Biochemist: The target is urease accessory protein UreF from Coriobacteriia.

Target sequence: MSIATAPFVMAPETELLLQQICDSVFPIGAYSHSYGLETYIQLDRVRDVGTAWEYLASTLRYPLTYTELLGMRLSYEHAAAGLGEDGLSQGAVAELAELEAHLSALKVPAETRTASEKLAARFIRTTEGLGVLGEREAAAYRAYAAARPSHAVNAAYGVFGALAGMDLEHLLHRYLYAQVSALVVTCVKSVPLSQTAGQELIIRSVPLQVAAVEHALTAGEELLGLSMPGFDVRCIEHESLYSRLYMS

Starting minibinder: NNKKKRYALFALKIALFIKEMIKQDPEKADEMMKDIIEGLKIYKKYVKKQPEIYKILKDLIKALEKNLGNLKKIIEEAEKTAEKLKKLLKKLEQ

The predicted pose of the binder on its target:
Amino acid sequence: MSIATAPFVMAPETELLLQQICDSVFPIGAYSHSYGLETYIQLDRVRDVGTAWEYLASTLRYPLTYTELLGMRLSYEHAAAGLGEDGLSQGAVAELAELEAHLSALKVPAETRTASEKLAARFIRTTEGLGVLGEREAAAYRAYAAARPSHAVNAAYGVFGALAGMDLEHLLHRYLYAQVSALVVTCVKSVPLSQTAGQELIIRSVPLQVAAVEHALTAGEELLGLSMPGFDVRCIEHESLYSRLYMS
Amino acid sequence: NNKKKRYALFALKIALFIKEMIKQDPEKADEMMKDIIEGLKIYKKYVKKQPEIYKILKDLIKALEKNLGNLKKIIEEAEKTAEKLKKLLKKLEQ
Repeated sequence: MSIATAPFVMAPETELLLQQICDSVFPIGAYSHSYGLETYIQLDRVRDVGTAWEYLASTLRYPLTYTELLGMRLSYEHAAAGLGEDGLSQGAVAELAELEAHLSALKVPAETRTASEKLAARFIRTTEGLGVLGEREAAAYRAYAAARPSHAVNAAYGVFGALAGMDLEHLLHRYLYAQVSALVVTCVKSVPLSQTAGQELIIRSVPLQVAAVEHALTAGEELLGLSMPGFDVRCIEHESLYSRLYMS
Repeated sequence: NNKKKRYALFALKIALFIKEMIKQDPEKADEMMKDIIEGLKIYKKYVKKQPEIYKILKDLIKALEKNLGNLKKIIEEAEKTAEKLKKLLKKLEQ
């Protein structure tokens, strides 16, 4: 009989904190990065469960994997590697700032960029207020927050997750599920779809969610920001459609 | 200026996307190439006030249309485009 390896187990308190920061009621606002979903709905290109699925699957394969999850992994890794006795090293602060400058540059539409910045500011303020970080981790978080006038929300989740001692793979899975759920809620409300069709979309997406996390854990940094041109252009068009459901 | 840098970086990521998509899944890339060209045409119009980027995208679109079905040549053209955009980004950092 071989000796079994001990499985990684996140403490219940940390698991509940991860659930809290990814919950739809967490007070960072209801705006989601739809990757042009509202535009696709207004153009009748996402009009039923079948076309909603095609949108969701493509979004999972590319922007959710290579912009959202990869950016979060990179920010997590920089924060974890840079955490020392006195907080966050200056090298890590610089690397996080460069990453977030890159993430900001990838968001060509001003509306998309501003939305990410607003979410990040609310996230940082709220998580600081929870008072759950140890002394050196809280100092590291303050140094991260002070290093730029604005942040990206996925990067902020990665930094906080590292400093709170969350497992990276669990963090990526829970964040991704929250993003998928938010996109499905938009489809249910705006296409519209039935609540049951929404749940069917979520469960159908699970194999793609698993694959997305696996790809984000192994992707090289050079793949940051991979996205299909059509989706990115729809984000740009969303900026011009001021009466969009989420903005009104 | 920061706006020109954002447009150039975005165009660079499209060129890199074409290359990486072909490497990861050539059959899917072949199926999707016309959709990719459509997206590029829309983005080209969006950046028409940036003549250097506009020209780079125009040339890429022509090269992709000329080489439909030839993924090796398409990778070569995407790589050329990425190099032009890296040069432009380096100039803009000065």

Structural biologist: All the structures and binding effects we discuss are computed, not measured in a laboratory.

Biochemist: With glutamine 24 to phenylalanine, in the binder's first helix, is a firmer hold predicted?

Structural biologist: No, about as firm as before. Neither version settles into a reliable position on the target, so contacts cannot tell us how amide and ring compare. The start remains the working design.

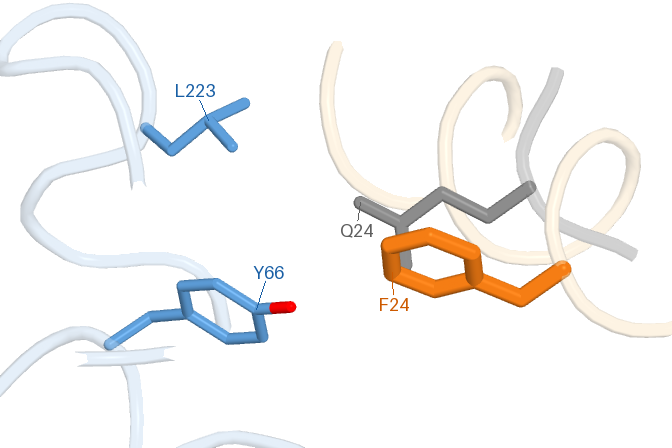
Glutamine 24 to phenylalanine, with the old side chain gray, the new one orange, and target residues Tyr66 and Leu223 blue. Throughout, dashed lines are the polar contacts of just the one model drawn; only those that persist from model to model count as bonds in the text.

Biochemist: What is the expected effect of lysine 13 to phenylalanine, in the same helix?

Structural biologist: It is expected to diminish binding, and is dropped. A flexible, charged side chain becomes a rigid, hydrophobic one, but without a trustworthy placement the cause is unclear.

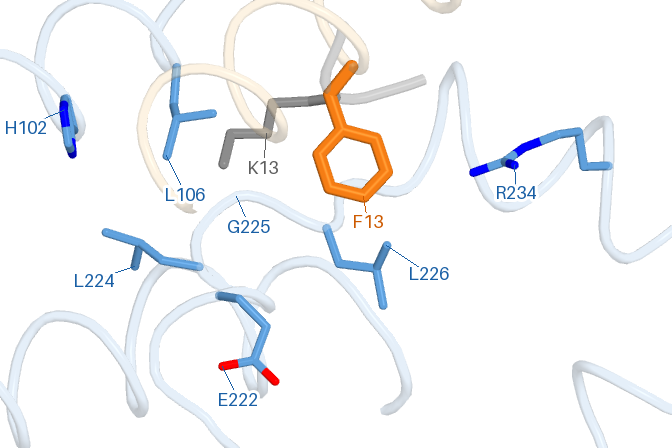
Lysine 13 to phenylalanine, with target residues including Leu106, Glu222 and Leu224.

Biochemist: Evaluate leucine 9 to arginine, one turn earlier: better, worse or equivalent?

Structural biologist: A worse binder, by prediction, so leucine stays. This position may prefer a hydrophobic side chain, though neither version docks clearly enough to show it.

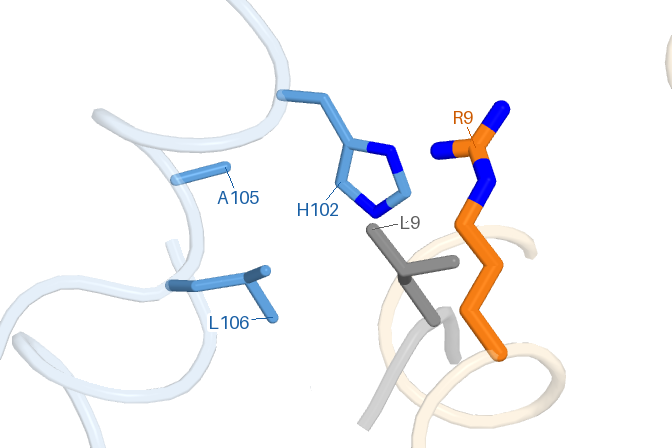
Leucine 9 to arginine, with target residues His102, Ala105 and Leu106.

Biochemist: Are isoleucine 14 to leucine and glutamine 24 to asparagine, together, likely to harm binding?

Structural biologist: No, the pair is predicted to be neutral, and is not adopted. Both are conservative first-helix mutations, and the binder's placement stays uncertain.

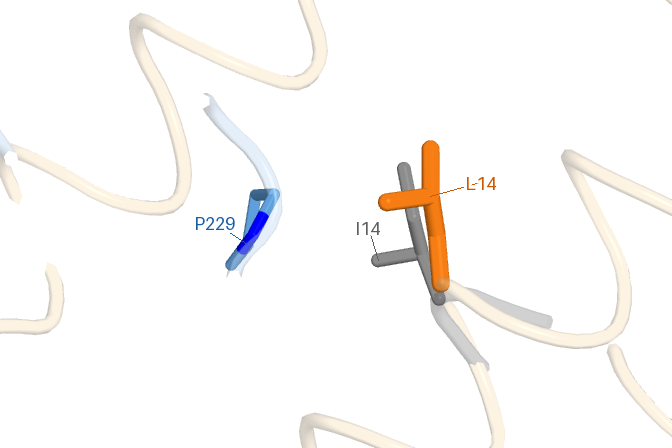
Isoleucine 14 to leucine, with the target's Pro229.

Biochemist: Does aspartate 35 to glutamate, in the second helix, make a weaker binder?

Structural biologist: Not weaker, just equivalent in the prediction. The longer side chain keeps its charge and grazes the target's Met228, apparently too lightly to matter. We stay with the start.

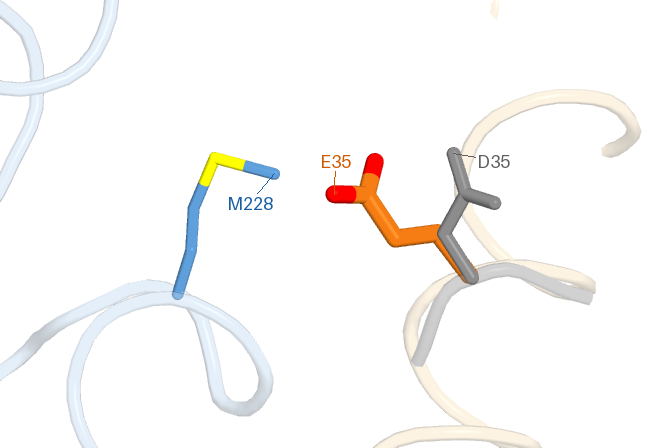
Aspartate 35 to glutamate, with the target's Met228.

Biochemist: Is binding impaired by aspartate 35 to valine with glycine 39 to isoleucine?

Structural biologist: Yes, predicted binding is impaired, and both are discarded. Beta-branched side chains are less favorable in helices than unbranched ones, but no dependable docking emerges, and I cannot single out either mutation.

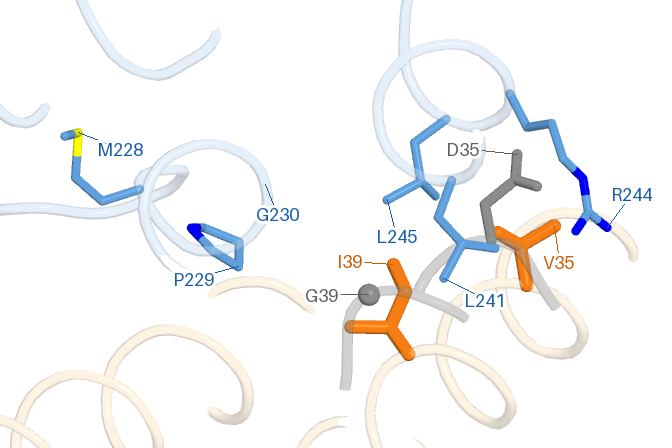
Glycine 39 to isoleucine and aspartate 35 to valine, with target residues including Met228, Pro229 and Gly230.

Biochemist: With phenylalanine 10 to lysine, in the first helix, would the binder hold on more firmly?

Structural biologist: Yes, far more firmly, the prediction says. Where the start has no settled position, binder Lys10 now rests against the target's loop residues Val108 and Ser227 and hydrogen-bonds to Ser227. Lysine probably suits this spot because its hydrocarbon stem can pack while its tip makes polar contacts that phenylalanine cannot. This becomes the working design.

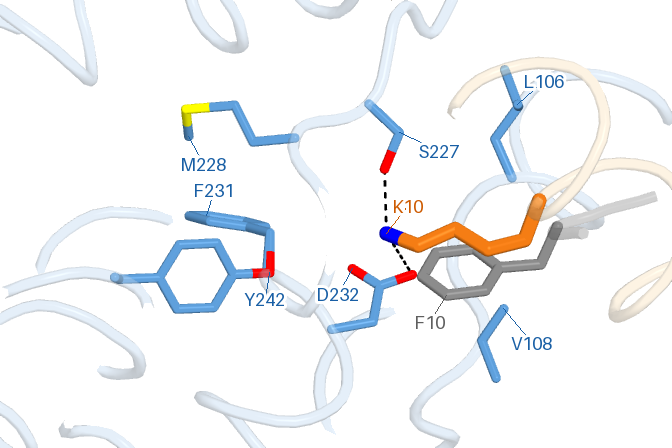
Phenylalanine 10 to lysine, with target residues including Val108, Ser227 and Asp232.

Biochemist: What should we expect from lysine 58 to aspartate, in the third helix?

Structural biologist: Essentially no effect on predicted binding. Neither side chain keeps in contact with the target, which probably explains why reversing the charge matters so little. Lys58 stays.

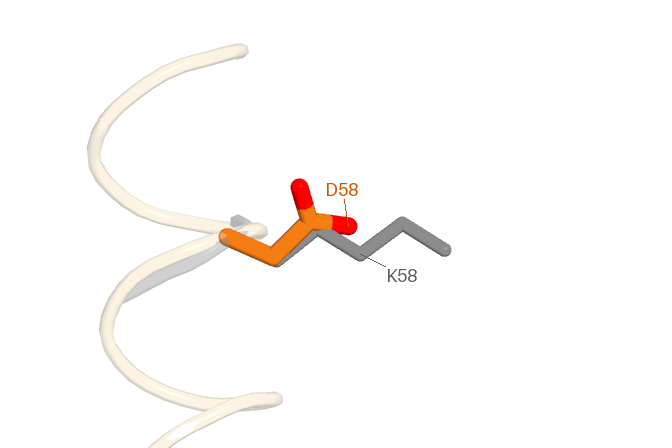
Lysine 58 to aspartate, with no target residue near enough to draw.

Biochemist: How do you rate glycine 39 to phenylalanine with tyrosine 46 to histidine, both in the second helix?

Structural biologist: A far worse binder in the prediction, so we keep neither. Binder Gly39 only brushes the target's Pro229 and Gly230, whereas Phe39 presses against Pro229 and Val233. His46 loses the tyrosine's faint contact with target Val108.

In the first helix, Leu16 gains contact with target Glu222, but Lys10 stops packing against target Ser227, and Lys13 loses both its contact with target Leu226 and its backbone hydrogen bond to Ser227. The new ring may lever the binder off that loop, though the histidine could also contribute.

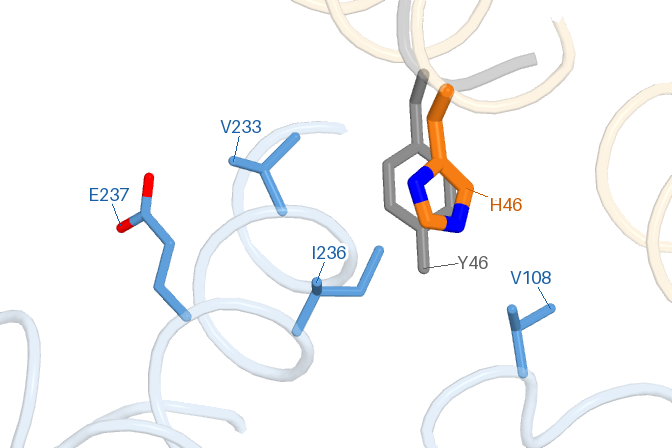
Tyrosine 46 to histidine, with target residues Val108, Val233, Ile236 and Glu237.

Biochemist: Is lysine 13 to tryptophan, combined with methionine 32 to isoleucine, likely to be harmful?

Structural biologist: Yes, it is predicted to be very harmful, and is dropped. Binder Lys13 lies against the target's Leu106, Leu224, Gly225 and Leu226. It hydrogen-bonds to the backbones of Glu222 and Leu224, while its own backbone bonds to that of Ser227. The variant loses any reliable placement.

Met32, in the binder's second helix, has no lasting target contact, so I suspect the tryptophan, although it is not isolated here. Phenylalanine also fares worse at 13, and neither ring can mimic lysine's slender reach and charged tip.

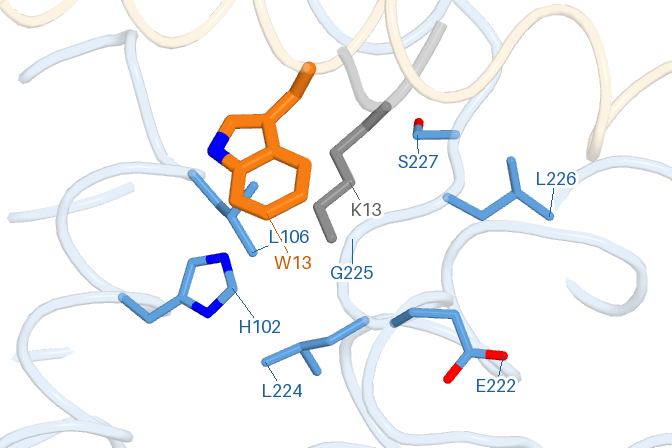
Lysine 13 to tryptophan, with target residues including Leu106, Glu222, Leu224 and Ser227.

Biochemist: Does isoleucine 36 to phenylalanine, in the second helix, weaken the binder?

Structural biologist: Yes, it is modelled as weaker, so isoleucine stays. The ring turns a glancing contact with the target's Pro229 into a fuller one, but the binder shifts. Its Phe17 leaves Pro229, its Lys10 stops packing against target Ser227, and its Lys13 loses the backbone bond to Ser227. The local gain seems to cost more elsewhere.

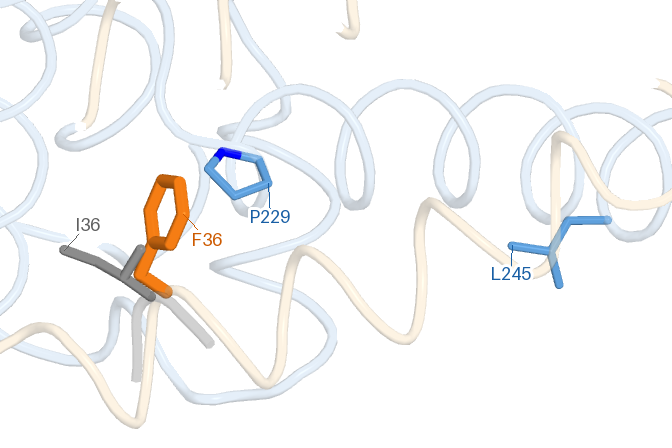
Isoleucine 36 to phenylalanine, with target residues Pro229 and Leu245.

Biochemist: Is binding impaired by lysine 3 to glutamine with isoleucine 42 to lysine?

Structural biologist: Not at all; predicted binding is enhanced, and this is the new working design. Neither original residue has a steady target contact. Gln3, in the first helix, now skims the target's Val108, while Lys42, in the second, sits near the target's Arg234, where like charges should repel. These contacts do not explain the gain.

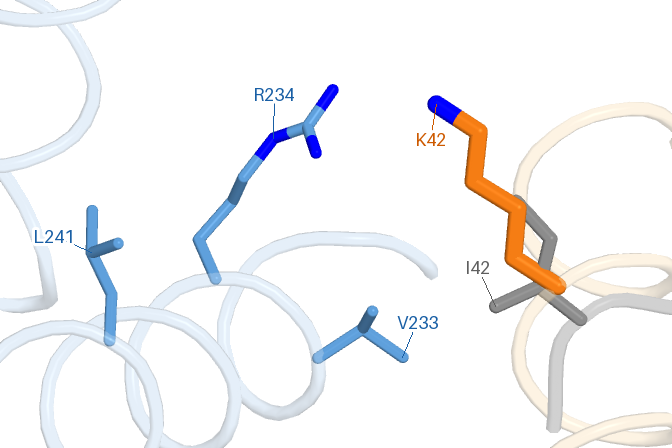
Isoleucine 42 to lysine, with target residues Val233, Arg234 and Leu241.

Biochemist: Would arginine 6 to histidine with glycine 39 to aspartate give a firmer hold?

Structural biologist: Yes, a firmer one is predicted, and both carry forward. In the first helix, binder Arg6 lies against the target's Ala105, Val108 and Arg113, bringing two positive charges together. His6 avoids that pairing, hydrogen-bonds to the backbone of target Ala105, and rests on Lys107 and Val108. Binder Asp39 sits more snugly than glycine against the target's Pro229 and Gly230, and forms a salt bridge with Arg234.

The binder's Lys10 trades packing against target Ser227 for Leu106, its Tyr43 gains target Asp232 and Ile236, and its Tyr7 leaves target Val108. Better charge matching is a plausible reason for the improvement, but neither mutation can take the credit alone.

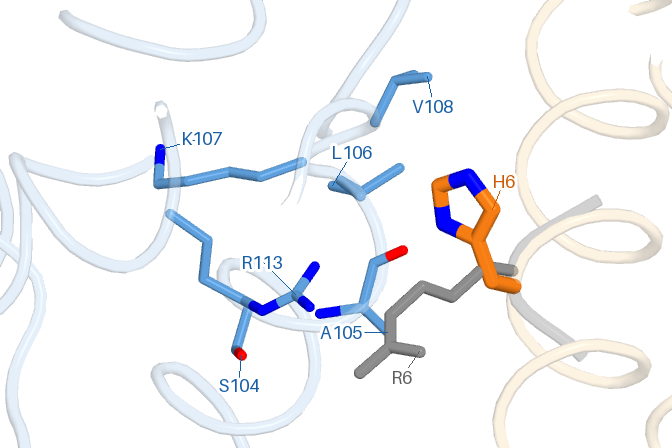
Arginine 6 to histidine, with target residues including Ala105, Lys107, Val108 and Arg113.

Biochemist: What is the expected effect of tyrosine 46 to phenylalanine with glutamate 83 to lysine?

Structural biologist: Binding is expected to stay about the same, so neither is kept. Binder Tyr46 lies against the target's Ile236; Phe46 keeps that contact and adds Val233, suggesting the hydroxyl is dispensable. However, binder Lys10 loses contact with target Val108. Position 83, in the fourth helix, has no steady target contact either way.

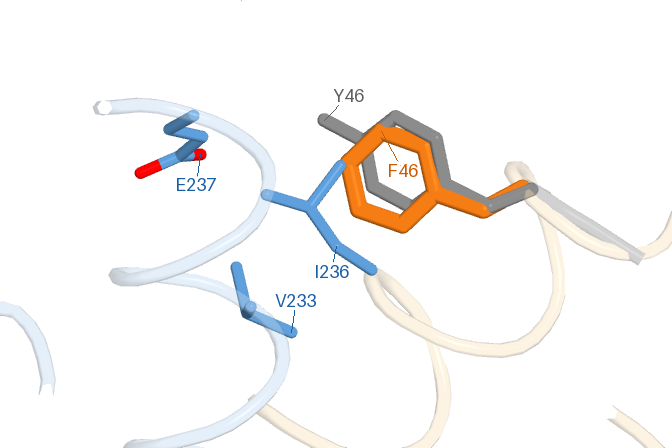
Tyrosine 46 to phenylalanine, with target residues Val233, Ile236 and Glu237.

Biochemist: Which design comes out best overall?

Structural biologist: The one combining lysine 3 to glutamine, arginine 6 to histidine, phenylalanine 10 to lysine, glycine 39 to aspartate and isoleucine 42 to lysine. It is predicted to bind far better than the start, with a confidently modelled interface.

Final sequence: NNQKKHYALKALKIALFIKEMIKQDPEKADEMMKDIIEDLKKYKKYVKKQPEIYKILKDLIKALEKNLGNLKKIIEEAEKTAEKLKKLLKKLEQ

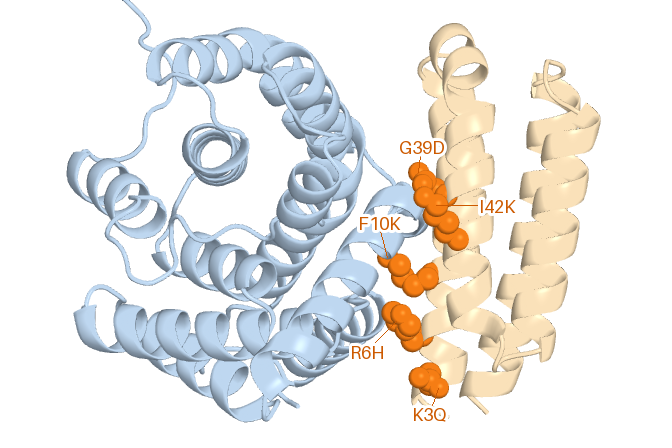
The whole final complex, with the target pale blue, the binder pale orange, and side chains that differ from the start as orange spheres.

Biochemist: What does this target want from a binder?

Structural biologist: The predictions favor two lysines in the first helix that combine packing with polar contacts. Lys10, the one mutation that improves predicted binding on its own, ends up against the target's Leu106 and Val108, with a salt bridge to Asp232. Lys13 reaches the target backbone at Glu222 and Leu224. Nearby, the binder's His6 bonds to the backbone of target Ala105, and its hydrophobic Leu9 covers target His102, Ala105 and Leu106.

Around the target's Pro229, the models favor the binder's nonpolar Ile14, Phe17 and Leu40, alongside a small, acidic Asp39 facing target Arg234. The binder's aromatic Tyr43 and Tyr46 cover target Ile236. Further salt bridges join binder Lys28 to target Glu54 and binder Lys86 to target Glu222, though no variant tests them.

The predictions disfavor aromatic rings at binder positions 10, 13 and 36, and arginine at 9. Large hydrophobic residues at 39 also look unfavorable, though they appear only in paired mutations. Above all, avoid bulk that adds a contact at Pro229 while loosening the first helix's modelled hold on the target loop from Leu224 to Ser227.